User: What is the target, and where does the antibody sit on it?

Reply: It is an Hsp20/alpha crystallin family protein from Gammaproteobacteria, possibly just one domain. The site covers a helical stretch near its N-terminus, with neighbouring strands and loops.

User: Here is the target sequence: MATRKIDKNDWQHYFDHLSSVMPTFLTEIEVAGLDIGDQVEGEWVPLTGISYDPNDDVLTVEIDNGKVLHNIRNPQEVVVDEDDAGLHSIEVKCGYGHLHILKLKTPLDLPPAK

And the starting antibody Fv: VH: EVQLQQSGPELVKPGASVKISCKASGYTFTSDIINWVKQSHGKSLEWIGDILTSIGLTSYNQKFKARATLTVDKSSSTAYMELRSLTSEDSAVYYCVKNGKEDGYYHGMDVWGTGTTVTVSS VL: DIVMTQSPASLAVSLGQRATISCRASKSAPPPSTKRWHWYQQKPGQPPKLLIYLVSKLQSGVPVRFSGSGSGTDFTLNIHPVEEEDVATYYCQHDFRAIATFGSGTKLEIK

Structure prediction before any mutation:
Amino acid sequence: MATRKIDKNDWQHYFDHLSSVMPTFLTEIEVAGLDIGDQVEGEWVPLTGISYDPNDDVLTVEIDNGKVLHNIRNPQEVVVDEDDAGLHSIEVKCGYGHLHILKLKTPLDLPPAK
Amino acid sequence: EVQLQQSGPELVKPGASVKISCKASGYTFTSDIINWVKQSHGKSLEWIGDILTSIGLTSYNQKFKARATLTVDKSSSTAYMELRSLTSEDSAVYYCVKNGKEDGYYHGMDVWGTGTTVTVSS
Amino acid sequence: DIVMTQSPASLAVSLGQRATISCRASKSAPPPSTKRWHWYQQKPGQPPKLLIYLVSKLQSGVPVRFSGSGSGTDFTLNIHPVEEEDVATYYCQHDFRAIATFGSGTKLEIK
């Protein structure tokens, strides 16, 4: 597995593409801060979309067709963990010092970089 | 002034492949979205897919996903579309198209290429 | 999948009058994609040209007689007053999560 930082200029289209290939995926959401606490460790929730709005500087994680929306404001860094099987996790560091980790239950197969 | 210059017309046989080029002039690709659009004679526009030029990330219309490959050469600011297993229904004009960007936000397809006519005949 | 219906297929309008072209989606996209609707003009033998982006924003160099509006699932392009140079085919386009879809087109003619 290798980690890769996604350039901020690419976030909008990267997440739009990611959302286009994940009609429904189960994910485990981990927060390394205090935003959502330790609700249920190991629980998989249906990830239905991720988007980045550069005008508002907000990354939105959509769960269960919009029943839950997590807004990550002023994201500073996006790092993905991927290998030959695909994308395994997405880490977002927000401007408030929190680390938001989205682990994918099934790796998402994306086109190779370069 | 930004322009997208496409390769010339192609005449090919059924079952063959075609690779169309799309070269940017007046600027260099950085973080750009290049789309490919098909238009058969007298018919509507059909989106094939796009490529994010900075990292080569591709999105495809499912209709074309098995037969189309989008690539980019950043050093020459040239995008490519390869379409395989051609049939007569693939005879069309193919456009490359760049999305516009306002305050960091990609929007409509604002710079259209010159178009490449592909004719598939026996 | 969002299915788009563009109407009418053809439209004949007198010079100086108003032309109205409609585009309807089968369902509304969720925010922030609710406003990702664009309009294009295509004259014979030419590539399409962007007129309106993000529902109502006018592309640079496009005359102010072109305007766009709409919300939810219903979007319109208005041309007022219609001039001879407006004879063309017009397309709406929506994009959602990197997937773009074009309307079927509307031919505008001067009667």

How should I read the results?

Reply: Every structure and binding outcome here is a computed prediction, with no measured affinity behind it. Numbering runs sequentially along each chain. Antibody residues carry HC or LC, for heavy or light chain, and the rest are the target's. Each variant is compared with the parent, the best design so far.

User: HC Y106, in CDR-H3, packs against target Q12 and hydrogen-bonds to it through its backbone. Would Y106E be expected to raise or lower binding?

Reply: Neither; it is predicted to leave binding about unchanged, so the parent stays. The backbone bond survives, while the Q12 packing and a contact between LC A98 and H17 go. The ring seems dispensable.

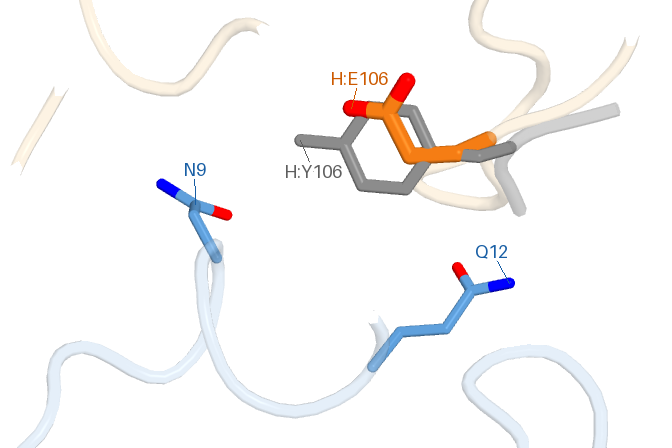
HC Y106E near target N9 and Q12, with the old side chain gray, the new one orange and target residues blue. These views use one predicted model apiece and draw its polar contacts as dashes; some don't hold up in repeat predictions, and the text doesn't count them.

User: HC L57 rests against Y14 and H17, and LC P32 against S51. Rate HC L57V with LC P32I as positive, negative or null for predicted affinity.

Reply: Strongly negative, most likely, with no reliable bound structure. Valine may not reach far enough, or losing proline may loosen CDR-L1.

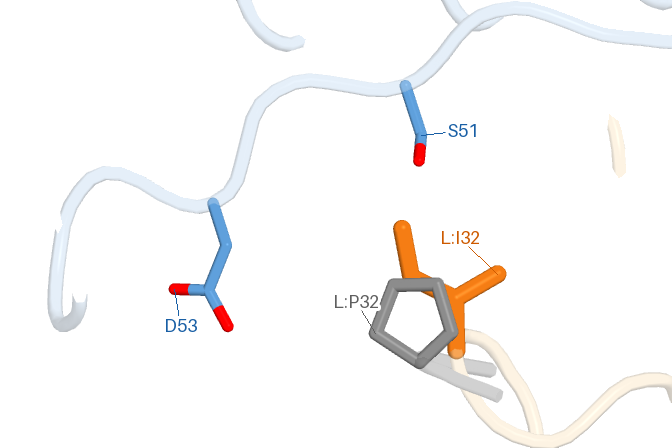
LC P32I, laid onto the parent's pose, near target S51 and D53.

User: HC I33 packs against H13, HC Y105 against Q12 and P54, and LC R36 grazes Q12. Summarise the predicted binding consequence of HC I33T, HC Y105F and LC R36L together.

Reply: Greatly reduced binding is predicted, and the antibody cannot be placed with confidence. A nonpolar contact, a hydroxyl and a positive charge change at once, so the cause is unresolved.

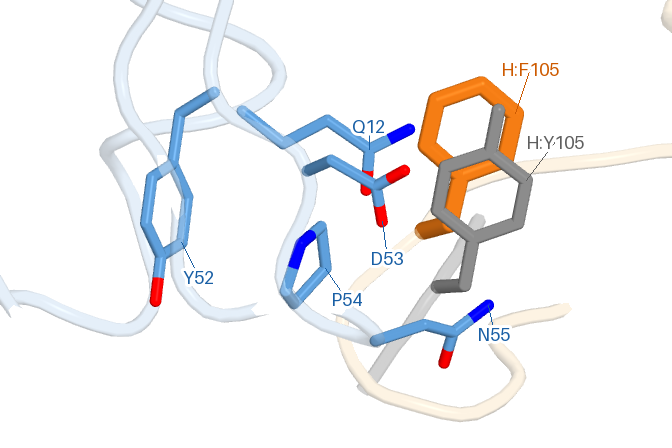
HC Y105F, laid onto the parent's pose, near target Q12, P54 and N55.

User: HC S54 hydrogen-bonds to D10. Would S54T, with HC Y105N replacing the ring against Q12 and P54, be expected to raise or lower binding?

Reply: Probably neither, and the parent is kept. HC T54 retains the bond and adds packing, while HC N105 hydrogen-bonds to Q12 and still touches P54. HC K101 and Y106 gain contacts, but LC I99 leaves S20. Polar bonds may make up for the lost ring.

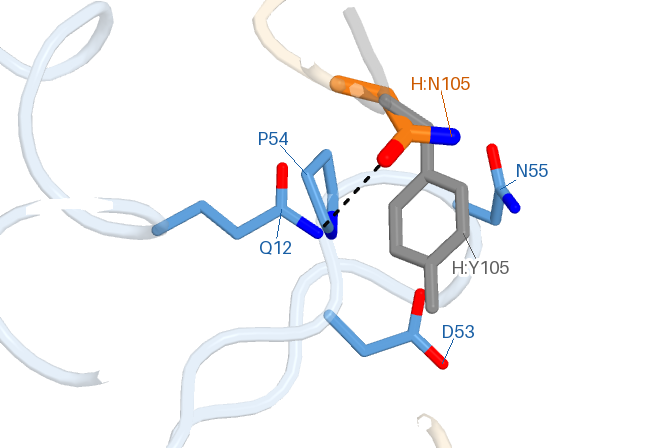
HC Y105N near target Q12, D53, P54 and N55.

User: In CDR-H2, HC L52 lies against D10 and H13, and HC I55 shares a backbone hydrogen bond with K114. How does L52S with I55Y rate?

Reply: Very negative, most likely; the docking becomes uncertain. Serine could leave a gap against the helix, or tyrosine could crowd its surroundings.

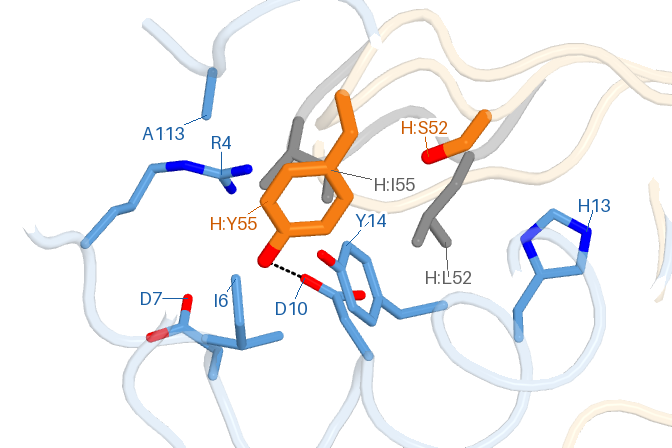
HC I55Y and L52S near target I6, D10, H13 and Y14.

User: What is the consequence of HC I55L alone, at that same backbone contact with K114?

Reply: Essentially unaltered binding is expected, so it is not adopted. Leucine packs against D10, while the K114 bond and the LC A98 contact with H17 disappear, plausibly an even trade.

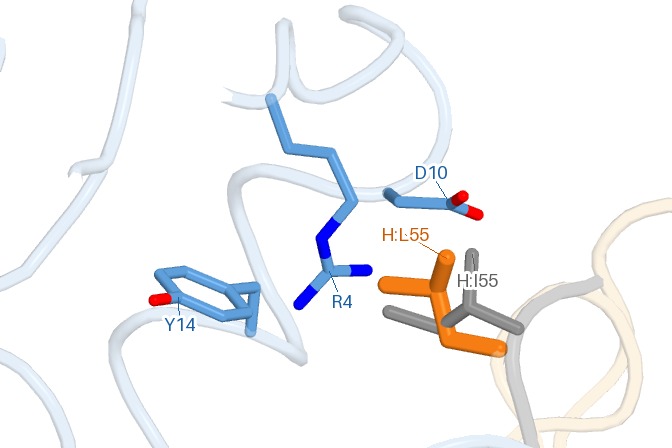
HC I55L near target R4, D10 and Y14.

User: HC S31 hydrogen-bonds to D10 and the N9 backbone, HC Y105 meets Q12 and P54, and LC I99 touches S20. Would HC S31G, HC Y105H and LC I99A be predicted to raise or lower binding?

Reply: Lower it sharply, most likely, with no trustworthy complex. Glycine removes a hydroxyl and alanine shortens a packing side chain. Either could matter, as could the histidine.

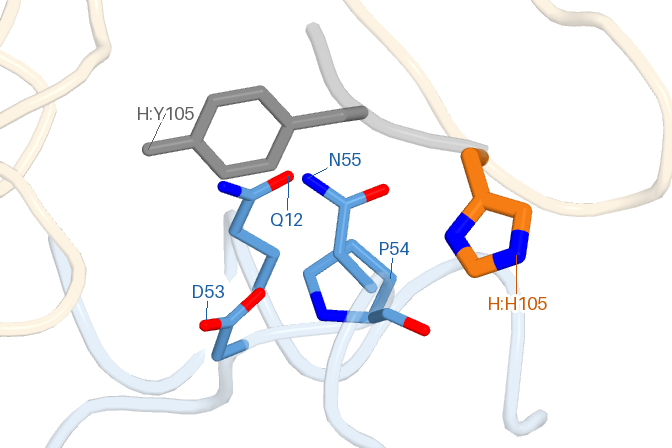
HC Y105H near target Q12, D53, P54 and N55.

User: Rate HC S31N with HC L57Y, changing the serine bonded to N9 and D10 and the leucine against Y14 and H17.

Reply: Heavily negative, by prediction, and no dependable arrangement emerges. Both side chains grow, which may upset a close fit along the helix.

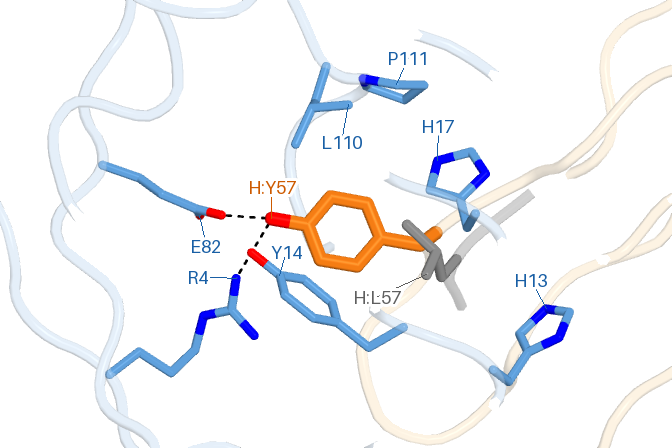
HC L57Y near target H13, Y14, H17 and P111.

User: HC K101 only brushes N9, and LC I99 sits against S20. Summarise HC K101I with LC I99K.

Reply: Much weaker binding is predicted, with the binding mode unresolved. One swap removes a positive charge near an acidic part of the helix and the other puts one into a packing position, so either might hurt.

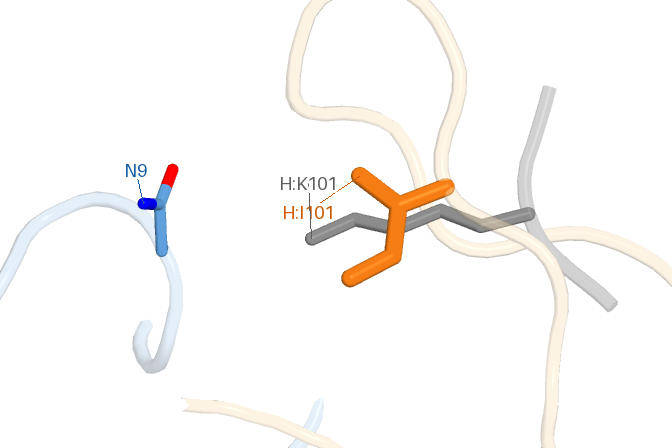
HC K101I near target N9.

User: LC R97, in CDR-L3, packs against S19 and S20, hydrogen-bonds to the T48 backbone and forms a salt bridge with E62. Would R97K be expected to raise or lower binding, alongside LC I99S at the S20 contact?

Reply: Lower it greatly, most likely; the model finds no convincing placement. Lysine keeps the charge but lacks arginine's broad hydrogen-bonding head, and serine offers little packing. Their effects cannot be separated.

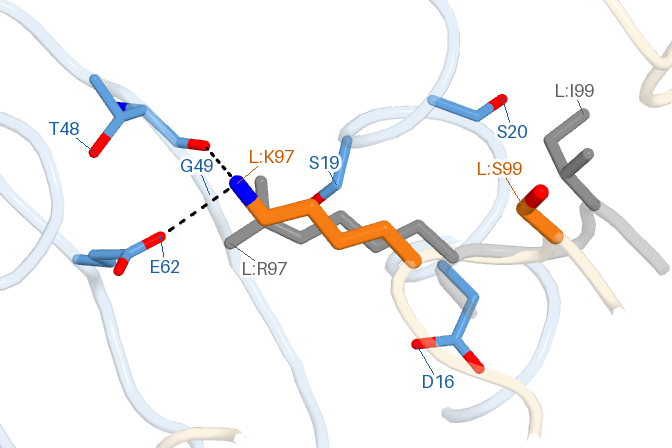
LC R97K and I99S near target S19, S20, T48 and E62.

User: HC L52 covers D10 and H13, the HC T58 backbone bonds to H17, and LC P32 touches S51. Rate HC L52H, HC T58S and LC P32T together.

Reply: Strongly negative, most likely, again without a credible structure. Polar replacements for the leucine or proline may spoil their packing.

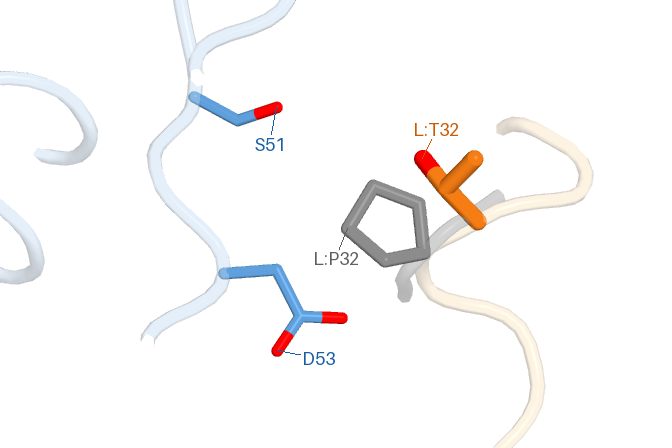
LC P32T, laid onto the parent's pose, near target S51 and D53.

User: Summarise the consequence of HC Y106R, replacing the tyrosine that packs against Q12 and bonds to it by its backbone.

Reply: Enhanced binding is predicted, and this becomes the parent. The backbone bond stays and the packing goes. HC K101 gains a salt bridge with D10 and a bond to the N9 backbone, while HC S31 shifts its bond to the N9 side chain. Since glutamate here made little difference, arginine may help indirectly, by settling its neighbours against the acidic helix.

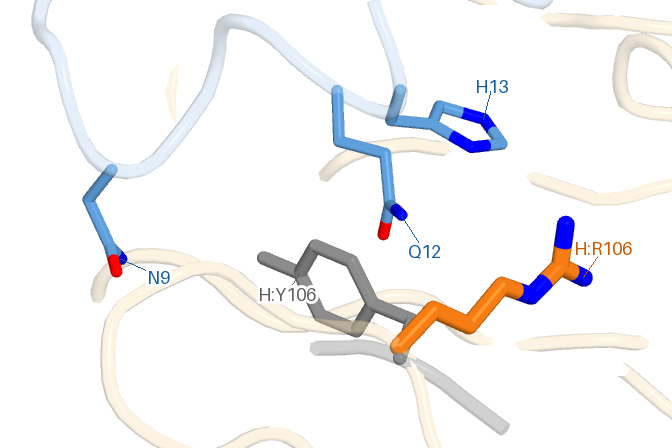
HC Y106R near target N9, Q12 and H13.

User: LC A98 lies against D16, and in the starting design H17 too. Would A98Q be predicted to raise or lower binding?

Reply: Lower it severely, most likely, leaving the complex poorly defined. This swap stands alone, and the likely explanation is too little room for glutamine against the helix.

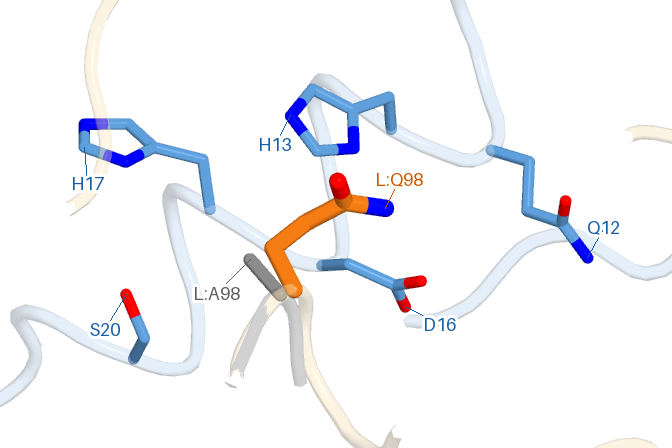
LC A98Q, laid onto the parent's pose, near target H13, D16, H17 and S20.

User: HC I55 now only grazes R4, D10 and K114, and HC G56 grazes A113. Rate I55L with G56D.

Reply: Positive, most likely, and both swaps enter the parent. HC L55 packs against D10, and HC D56 against K114, where opposite charges may help. I55L alone was neutral on the earlier parent, which hints at the aspartate or the combination.

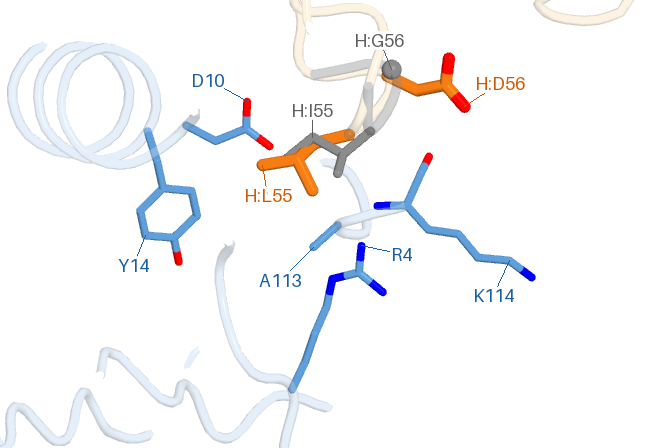
HC I55L and G56D near target D10, Y14, A113 and K114.

User: HC R106 bonds to Q12 through its backbone, and LC S33 has no steady target contact. Summarise HC R106E with LC S33Y.

Reply: Binding is predicted to stay about the same, so the parent stands. The Q12 bond persists, and LC Y33 packs against and hydrogen-bonds to D16. However, HC K101 loses its N9 packing and D10 salt bridge, so a gain and a loss may cancel.

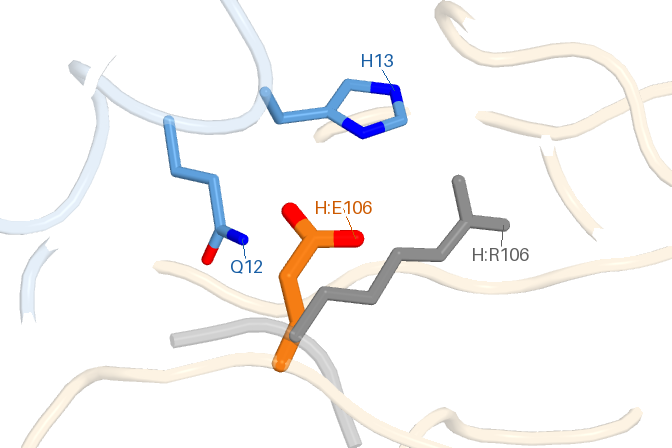
HC R106E near target Q12 and H13.

User: The HC T58 backbone bonds to H17, HC K101 engages N9 and D10, and LC S33 lacks a steady partner. Would HC T58V, HC K101R and LC S33Y be expected to raise or lower binding?

Reply: Raise it, most likely, and all are carried forward. LC Y33 again engages D16, HC R101 keeps only the N9 backbone bond, and HC V58 just brushes H17 and P111. Tyrosine's reach to D16, with HC R106 retained, is a plausible reason, but no swap is isolated.

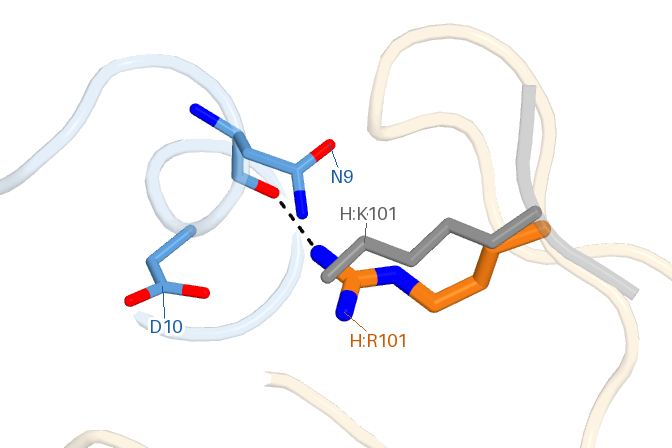
HC K101R near target N9 and D10.

User: HC S31 bonds to N9 and D10, HC L55 packs against D10 and Y14, and LC R97 links S19, S20, T48 and E62. Rate HC S31H, HC L55M and LC R97G together.

Reply: Negative, most likely, so the parent remains. HC H31 adds packing around D7, N9 and D10, and HC M55 reaches I6. But LC G97 only skims D16, and the HC G104 backbone loses its bond to N9. Losing the arginine's network probably outweighs the additions.

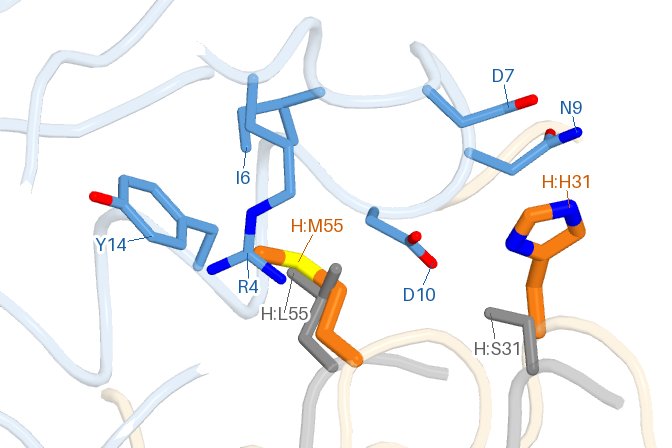
HC L55M and S31H near target I6, D7, N9, D10 and Y14.

User: Which design comes out best overall?

Reply: The one carrying HC I55L, G56D, T58V, K101R and Y106R with LC S33Y. It is predicted to bind far better than the start, with a confidently modelled interface.

Its sequence is: VH: EVQLQQSGPELVKPGASVKISCKASGYTFTSDIINWVKQSHGKSLEWIGDILTSLDLVSYNQKFKARATLTVDKSSSTAYMELRSLTSEDSAVYYCVKNGREDGYRHGMDVWGTGTTVTVSS VL: DIVMTQSPASLAVSLGQRATISCRASKSAPPPYTKRWHWYQQKPGQPPKLLIYLVSKLQSGVPVRFSGSGSGTDFTLNIHPVEEEDVATYYCQHDFRAIATFGSGTKLEIK

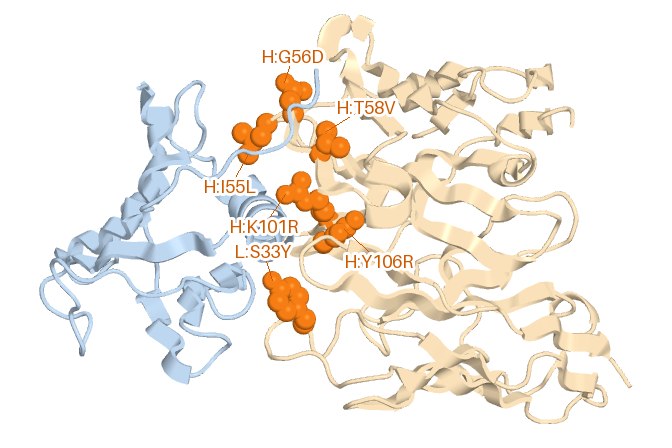
The final complex, with the target pale blue, the antibody pale orange and side chains that differ from the start as orange spheres.

User: What does this target want from a binder?

Reply: The predictions favor a close fit along the helix from N9 to S20. Hydroxyls at HC S31 and S54 bond around N9 and D10, while HC D50 and S59 bond to H13 and H17. Aliphatic side chains at HC I33, L52, L55 and L57 cover D10, H13, Y14 and H17.

They favor arginine at HC 106, even though its steady contact is through the backbone, and the best design also has a positive residue at HC 101 and aspartate at HC 56. HC Y105 covers Q12 and P54, though asparagine appears tolerable there.

On the light chain, Y33 and R36 meet D16 with a hydrogen bond and a salt bridge, P32 and I99 supply packing, and R97 reaches the strands at T48 and E62.

The clearest thing to avoid is bulk at LC A98, where glutamine alone brings a large predicted loss. Replacing HC S31, L52 or L57, or LC P32, R97 or I99, also looks risky, although that evidence comes only from combined swaps.